Biochemist: The target is a conserved virulence factor B-like winged helix domain-containing protein from Hymenobacter, possibly just one domain of it: MAQPAPGQRVTVYVYLDETTDRIVATAKWDRFLSEEPFPGQAGDEVKLFIAAETDLGYSAIVNGTHQGLLYYNEVFKPLRLGDTPTGYVRQVRPDGKLDISLQKLGYAEALDAAQVILDALRKANGSLPLSDKSEADDIYRRLGMSKKVFKKALGSLYKQGLVQLLPEQTRLVEGK

The starting binder is a nanobody: EVQLVESGGGLVQAGGSLRLSCVASGINISNNFMAWYRQPPGNERDWVATIFGGGTSYADSVKGRFTVSRDNAKNTLYLQMNSLEPEDTATYYCWDLDSDIWGQGTLVTVSS

Predicted structure:
Amino acid sequence: MAQPAPGQRVTVYVYLDETTDRIVATAKWDRFLSEEPFPGQAGDEVKLFIAAETDLGYSAIVNGTHQGLLYYNEVFKPLRLGDTPTGYVRQVRPDGKLDISLQKLGYAEALDAAQVILDALRKANGSLPLSDKSEADDIYRRLGMSKKVFKKALGSLYKQGLVQLLPEQTRLVEGK
Amino acid sequence: EVQLVESGGGLVQAGGSLRLSCVASGINISNNFMAWYRQPPGNERDWVATIFGGGTSYADSVKGRFTVSRDNAKNTLYLQMNSLEPEDTATYYCWDLDSDIWGQGTLVTVSS
Repeated sequence: MAQPAPGQRVTVYVYLDETTDRIVATAKWDRFLSEEPFPGQAGDEVKLFIAAETDLGYSAIVNGTHQGLLYYNEVFKPLRLGDTPTGYVRQVRPDGKLDISLQKLGYAEALDAAQVILDALRKANGSLPLSDKSEADDIYRRLGMSKKVFKKALGSLYKQGLVQLLPEQTRLVEGK
Repeated sequence: EVQLVESGGGLVQAGGSLRLSCVASGINISNNFMAWYRQPPGNERDWVATIFGGGTSYADSVKGRFTVSRDNAKNTLYLQMNSLEPEDTATYYCWDLDSDIWGQGTLVTVSS
């Protein structure tokens, strides 16, 4: 976080516990961030610096240039201020700030997840060494999605007749 | 090739001071988002201080005692550590966000 120079605006959120008496100090780095539109798009992989906690989630510096919000319900592992995880752009807001996630895909994008799985199957000549019994870390490492998202998308693909589900692998149905 | 090299660590008595340096090569660190971290023995790496442009930010545990700065002409990041306490004992690392490169670390030991 940048220390304020003379004349800089610093916003500090104060929350008082026991009917809002708790003091929570946050610092904004707005004047040091780019005022240009974010040059990327939804889905892009970005580098995060976790700069503050807010009521809704973690405020993060994205690629060193933009502010993003990582909602608490998008976090699947503990984070601390100063952590530098890899993240993904969910959307660019109208105000130019970013909604970000630690997962390549969220629950709401299960249809997009189905396409990711199909694309991966096509690149691997019709077979992936992943199943509904695969470890969450393996799924995340290979496909960038949570196990919950993977299983939902896999079920959709199976219902559509696009994949075969085998004990240790998923196969593309021939002709697809 | 990109490298960050920390130096300036050592043994110091409580209440003393040290200045750590992080010399960059293979990249120009002017105005980069950079930070210092530390890893106490047997513990996780903790954030210490960040510099970006003309601004800085500090972990609560070091505010008022540590100052991060940068000399663009020397391509070097500094951490001035004053009023050192035994709990400041750690290996200190510098990090550059753009390159996602870490230094090798420099050990600081603060004796009582």

How does it sit?

Structural biologist: The structures and binding changes are all computed, with no measurement to confirm them. Numbering is sequential along each chain.

Binder F33, W47, T50 and W95 gather around target F49. In CDR2, F52 lies against target F32 and L33, and S57 meets target W29. In CDR3, L97 rests on target N63 and G64, while D100 pairs with target K47. Framework E44 and D46 form salt bridges to target R80, and Y37 hydrogen-bonds to the target's G82 backbone.

Biochemist: Is S57I predicted to be enhancing, neutral or detrimental for affinity?

Structural biologist: Enhancing, so it becomes the incumbent. Serine meets only target W29, whereas isoleucine also reaches F49 in a shifted pose. A larger nonpolar side chain probably suits those aromatic rings.

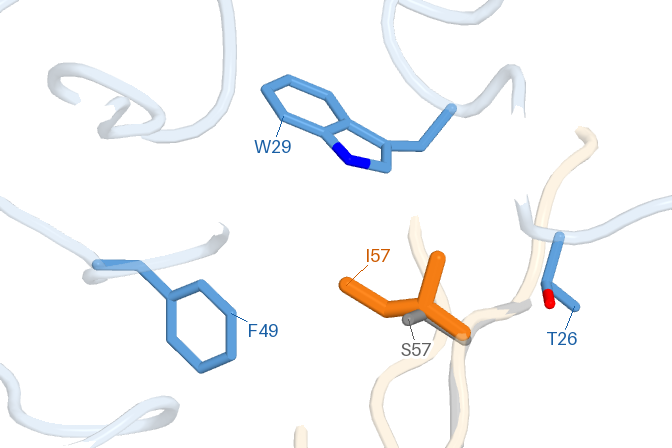
S57I near target T26, W29 and F49, with the old side chain gray, the new orange and target residues blue. Throughout, dashed lines are the polar contacts of just the one model drawn; a bond that most other predictions lack is treated as absent in the text.

Biochemist: Would the D98N mutant be preferred over the incumbent?

Structural biologist: Yes, it is predicted to bind better and is carried forward. This CDR3 aspartate has no steady contact, and the uncharged asparagine only grazes target K47, so the contacts don't explain the gain.

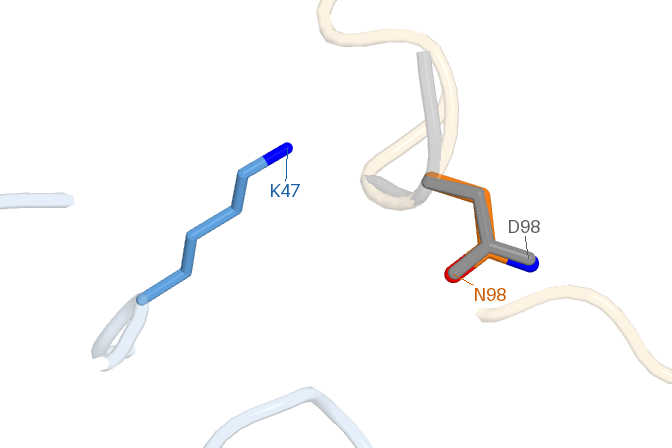
D98N beside target K47.

Biochemist: Weaker or stronger with G54I+W95S?

Structural biologist: Far weaker, by prediction. In the incumbent, G54 in CDR2 brushes target F32 and W95 in CDR3 leans on target T84. The mutant cannot be placed reliably. Losing either glycine's flexibility or tryptophan's bulk could be responsible.

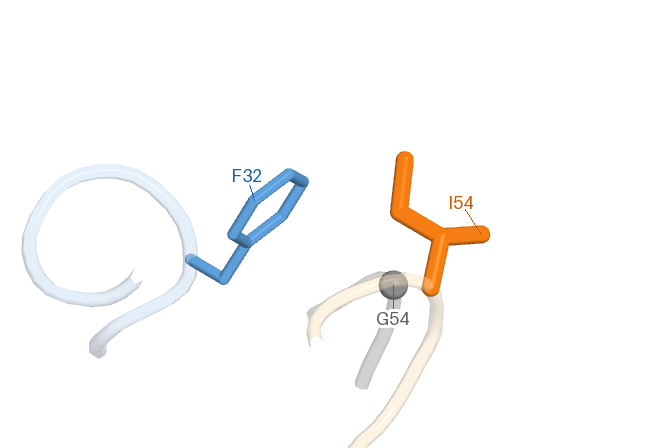
G54I overlaid on the earlier pose, beside target F32.

Biochemist: Would T50V+W95Q help or hurt?

Structural biologist: It is predicted to hurt badly. Valine keeps threonine's contact with target F49, while glutamine replaces tryptophan's packing against target T84 with a hydrogen bond. Binder L97 also loses contacts with target K47 and N63. A polar bond may be poor compensation for a large ring, but neither substitution is isolated.

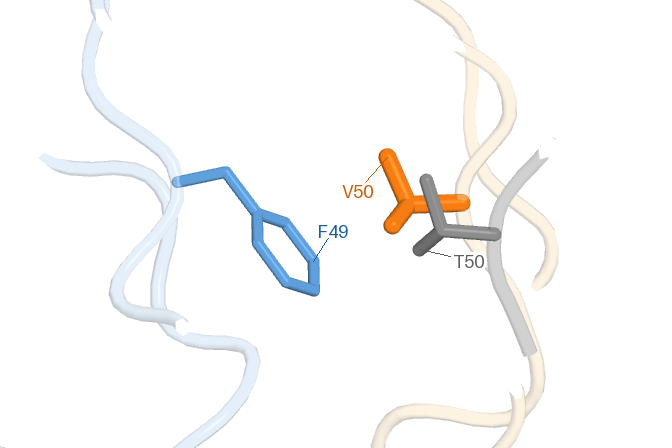
T50V beside target F49.

Biochemist: Give me a call on F52W: keep, cut or indifferent?

Structural biologist: Cut; predicted binding worsens. Phenylalanine touches target W29, F32, L33 and I61. Tryptophan hydrogen-bonds to the target's F32 backbone but gives up L33 and I61 as the pose moves, suggesting that the larger ring fits less well.

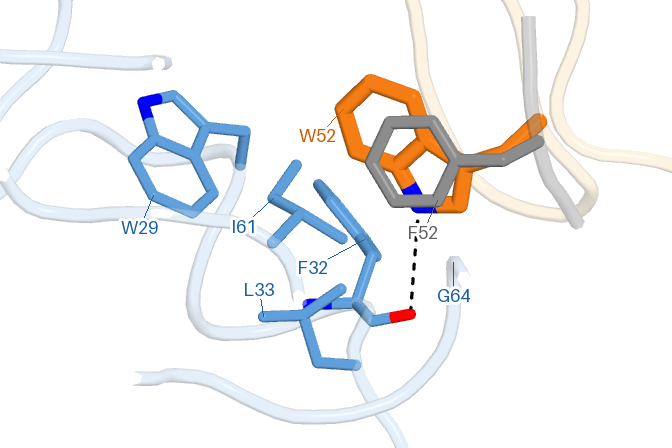
F52W among target W29, F32, L33, I61 and G64.

Biochemist: How would you classify F52Y+I57L?

Structural biologist: Detrimental to computed affinity. Tyrosine keeps target F32 and L33, but trades packing on W29 and I61 for a hydrogen bond to W29's backbone. Leucine, like isoleucine, touches target W29. The binder shifts, perhaps to accommodate the hydroxyl, though either substitution could contribute.

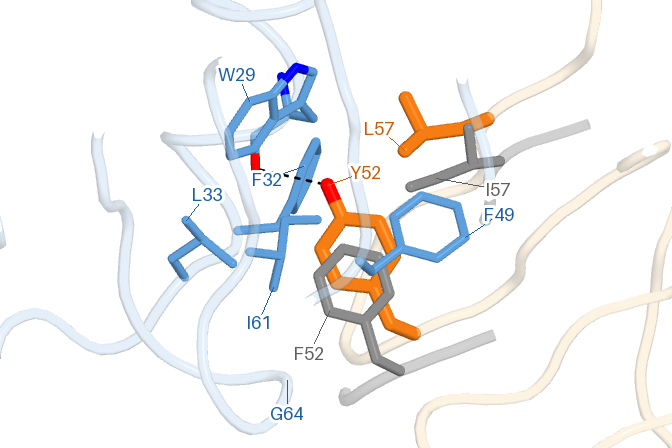
F52Y+I57L among target W29, F32, L33, F49, I61 and G64.

Biochemist: Would S99N be preferred over the incumbent?

Structural biologist: No; neither is predicted to bind better, so serine stays. Neither side chain holds a contact from this CDR3 position. The pose shifts, with gains such as binder Y37 on target T84 apparently offsetting losses such as binder F52 on target I61.

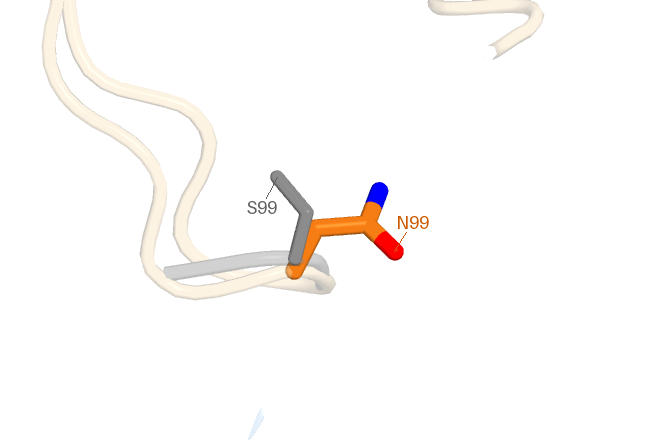
S99N, with no target residue close enough to draw.

Biochemist: Is the binder weaker or stronger with F33W+G54L?

Structural biologist: Much weaker in the prediction. F33, in CDR1, contacts target F49, I61 and G64, and tryptophan adds W29 and L33. Leucine meets target Q8, whereas glycine skims F32. But the binder moves, and its F52 loses target L33 and I61. The added bulk may displace good packing, though the blame can't be divided.

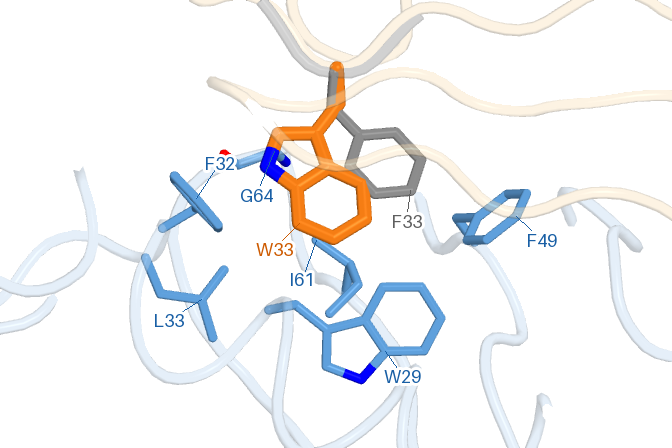
F33W among target W29, F32, L33, F49, I61 and G64.

Biochemist: Does I29L help or hurt the interaction?

Structural biologist: Neither, really, as modelled. This CDR1 position has no stable target contact with either side chain, which probably explains why reshaping it matters little. The incumbent stays.

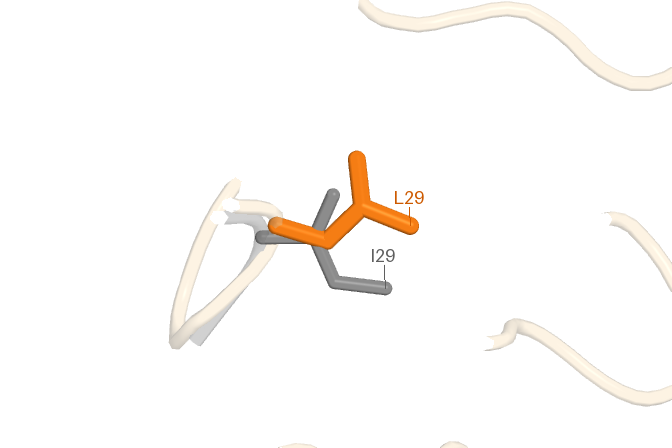
I29L, with no target residue within drawing range.

Biochemist: Keep, cut or indifferent on N28S?

Structural biologist: Indifferent; predicted binding is flat, and asparagine stays. One polar CDR1 residue replaces another, and neither engages the target steadily.

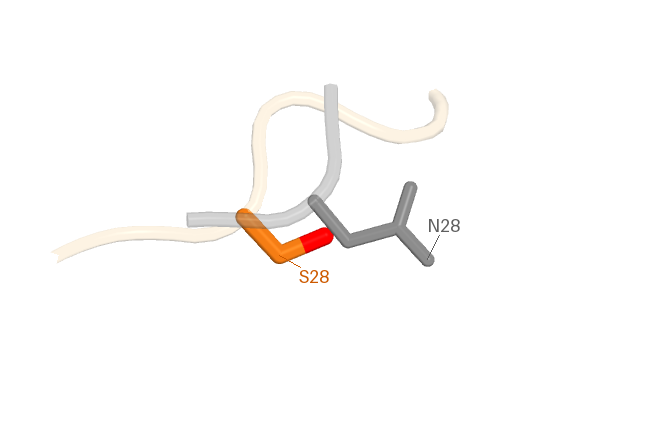
N28S, with no target residue near enough to show.

Biochemist: Is F52Y alone enhancing, neutral or detrimental?

Structural biologist: Strongly detrimental to predicted affinity. Tyrosine again hydrogen-bonds to the target's W29 backbone. It still lies against target W29 and F32, but loses L33 and I61 in a shifted pose. Only a hydroxyl is added, so this hydrophobic patch seems to accommodate a polar tip poorly.

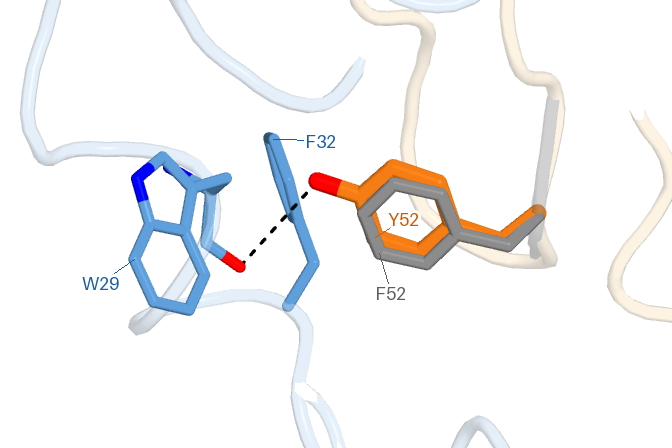
F52Y beside target W29 and F32.

Biochemist: Would G54I+W95L be preferred for engaging the target?

Structural biologist: No, the incumbent is expected to bind far better. Its G54 sits lightly against target F32 and its W95 against target T84, but the mutant has no trustworthy pose to compare. Keeping position 95 hydrophobic is apparently insufficient, at least alongside G54I.

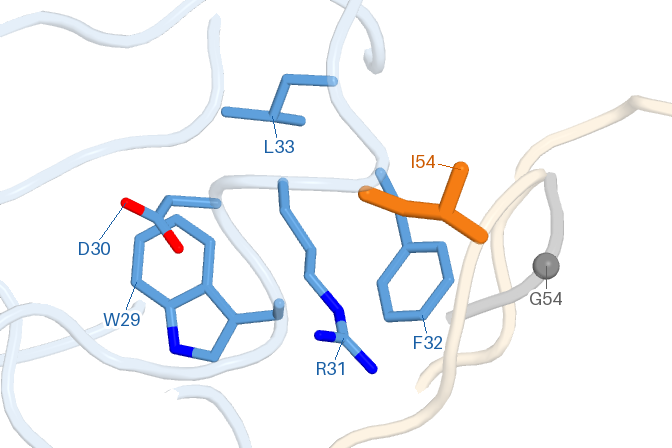
G54I overlaid on the earlier pose, near target W29, D30, R31, F32 and L33.

Biochemist: Weaker or stronger: G55V+S99N?

Structural biologist: Stronger, by prediction, and both substitutions join the incumbent. G55 in CDR2 hardly reaches target F32, whereas valine packs against the target's helical K28 and W29, and its backbone hydrogen-bonds to W29. As the pose shifts, binder F33 and T50 also reach target W29, though binder F52 leaves target I61. Position 99 still makes no steady contact and S99N alone is neutral, so valine probably supplies the gain.

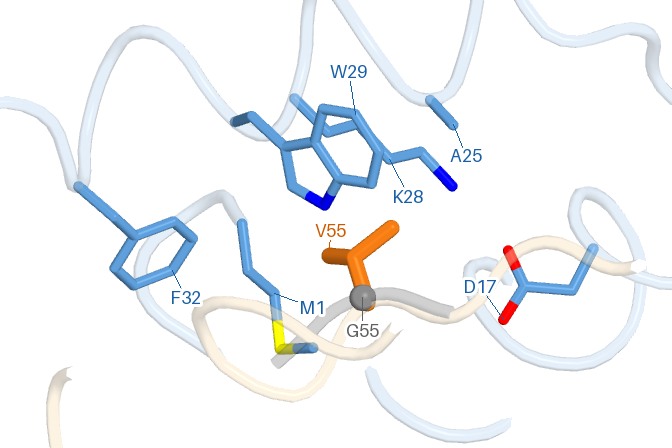
G55V near target M1, D17, A25, K28, W29 and F32.

Biochemist: Would F52L help or hurt?

Structural biologist: Hurt, and greatly, in the model. Phenylalanine now covers target W29, F32 and L33, with a backbone hydrogen bond to W29. Leucine holds none of these, and the repositioned binder loses E44's salt bridge to target R80. Hydrophobicity without the flat ring seems inadequate.

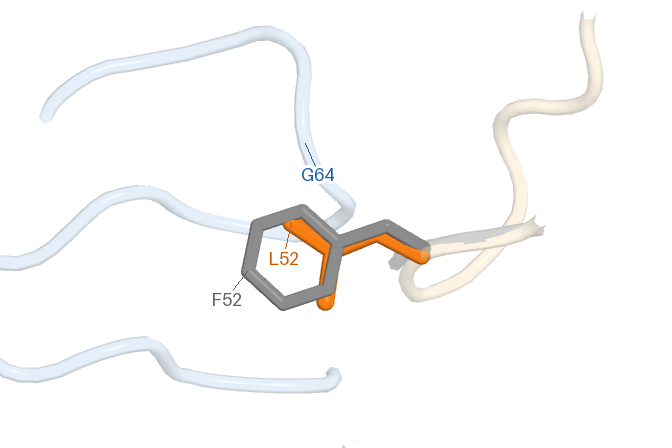
F52L with target G64.

Biochemist: What is your call on L97Y?

Structural biologist: Cut; predicted binding worsens sharply. Leucine nestles among target K47, I61, N63 and G64. Tyrosine may be too long or polar for that space, but without a dependable pose this remains a guess.

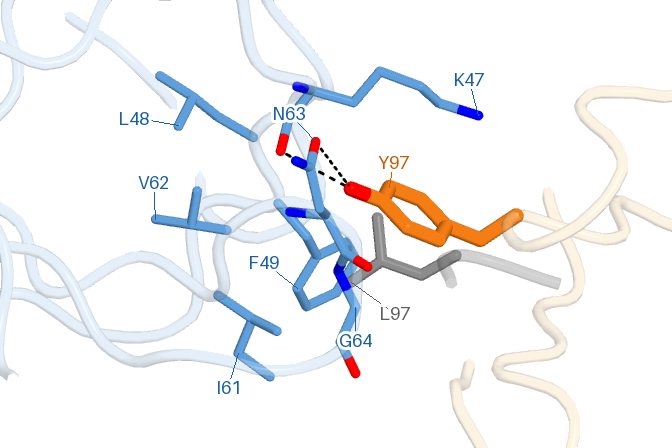
L97Y with target K47, L48, F49 and I61 through G64.

Biochemist: How do you classify F33V?

Structural biologist: Highly detrimental to computed affinity. Phenylalanine spans target W29, F49 and I61, while valine touches only I61 and G64. Binder T50 also loses target W29, and binder E44 its salt bridge to target R80. Valine is probably too short to bridge the two target rings.

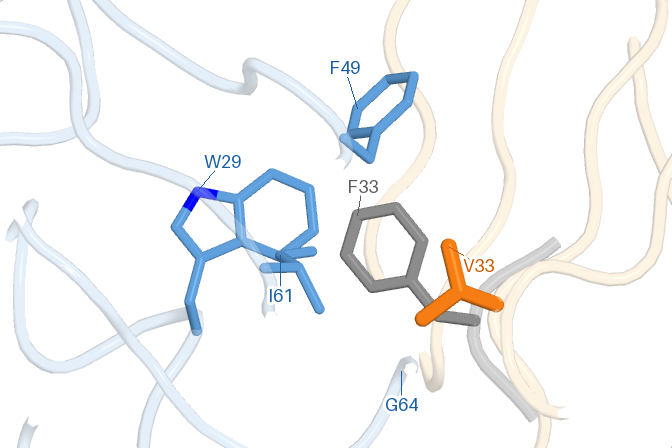
F33V among target W29, F49, I61 and G64.

Biochemist: Which design is best overall?

Structural biologist: The one carrying G55V+S57I+D98N+S99N, which is predicted to bind far better than the start and has a confidently modelled interface: EVQLVESGGGLVQAGGSLRLSCVASGINISNNFMAWYRQPPGNERDWVATIFGGVTIYADSVKGRFTVSRDNAKNTLYLQMNSLEPEDTATYYCWDLNNDIWGQGTLVTVSS

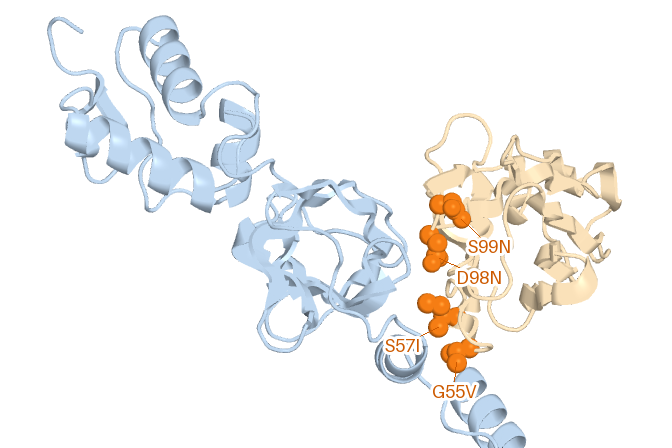
The final complex, with the target pale blue, the binder pale orange and side chains that differ from the start as orange spheres.

Biochemist: What does this target want from a binder?

Structural biologist: The predictions favor well-fitted nonpolar packing around target W29 and F49. On the binder, that means branched hydrophobic residues at 55 and 57, phenylalanine at 33 and 52, and leucine at 97. They also favor asparagine over aspartate at 98, which in the final model hydrogen-bonds to the target's G64 backbone.

Binder G54 and W95 look worth preserving, although they change only in double mutants. The framework contributes Y37 and W47 against target G82, and E44 and D46 against target R80, but no substitution tests them. Conservative changes at binder positions 28, 29 and 99 make little difference.

The predictions disfavor shrinking binder F33 to valine, enlarging L97 to tyrosine, or replacing F52 with tryptophan, tyrosine or leucine, even where a new hydrogen bond comes in exchange for the lost packing.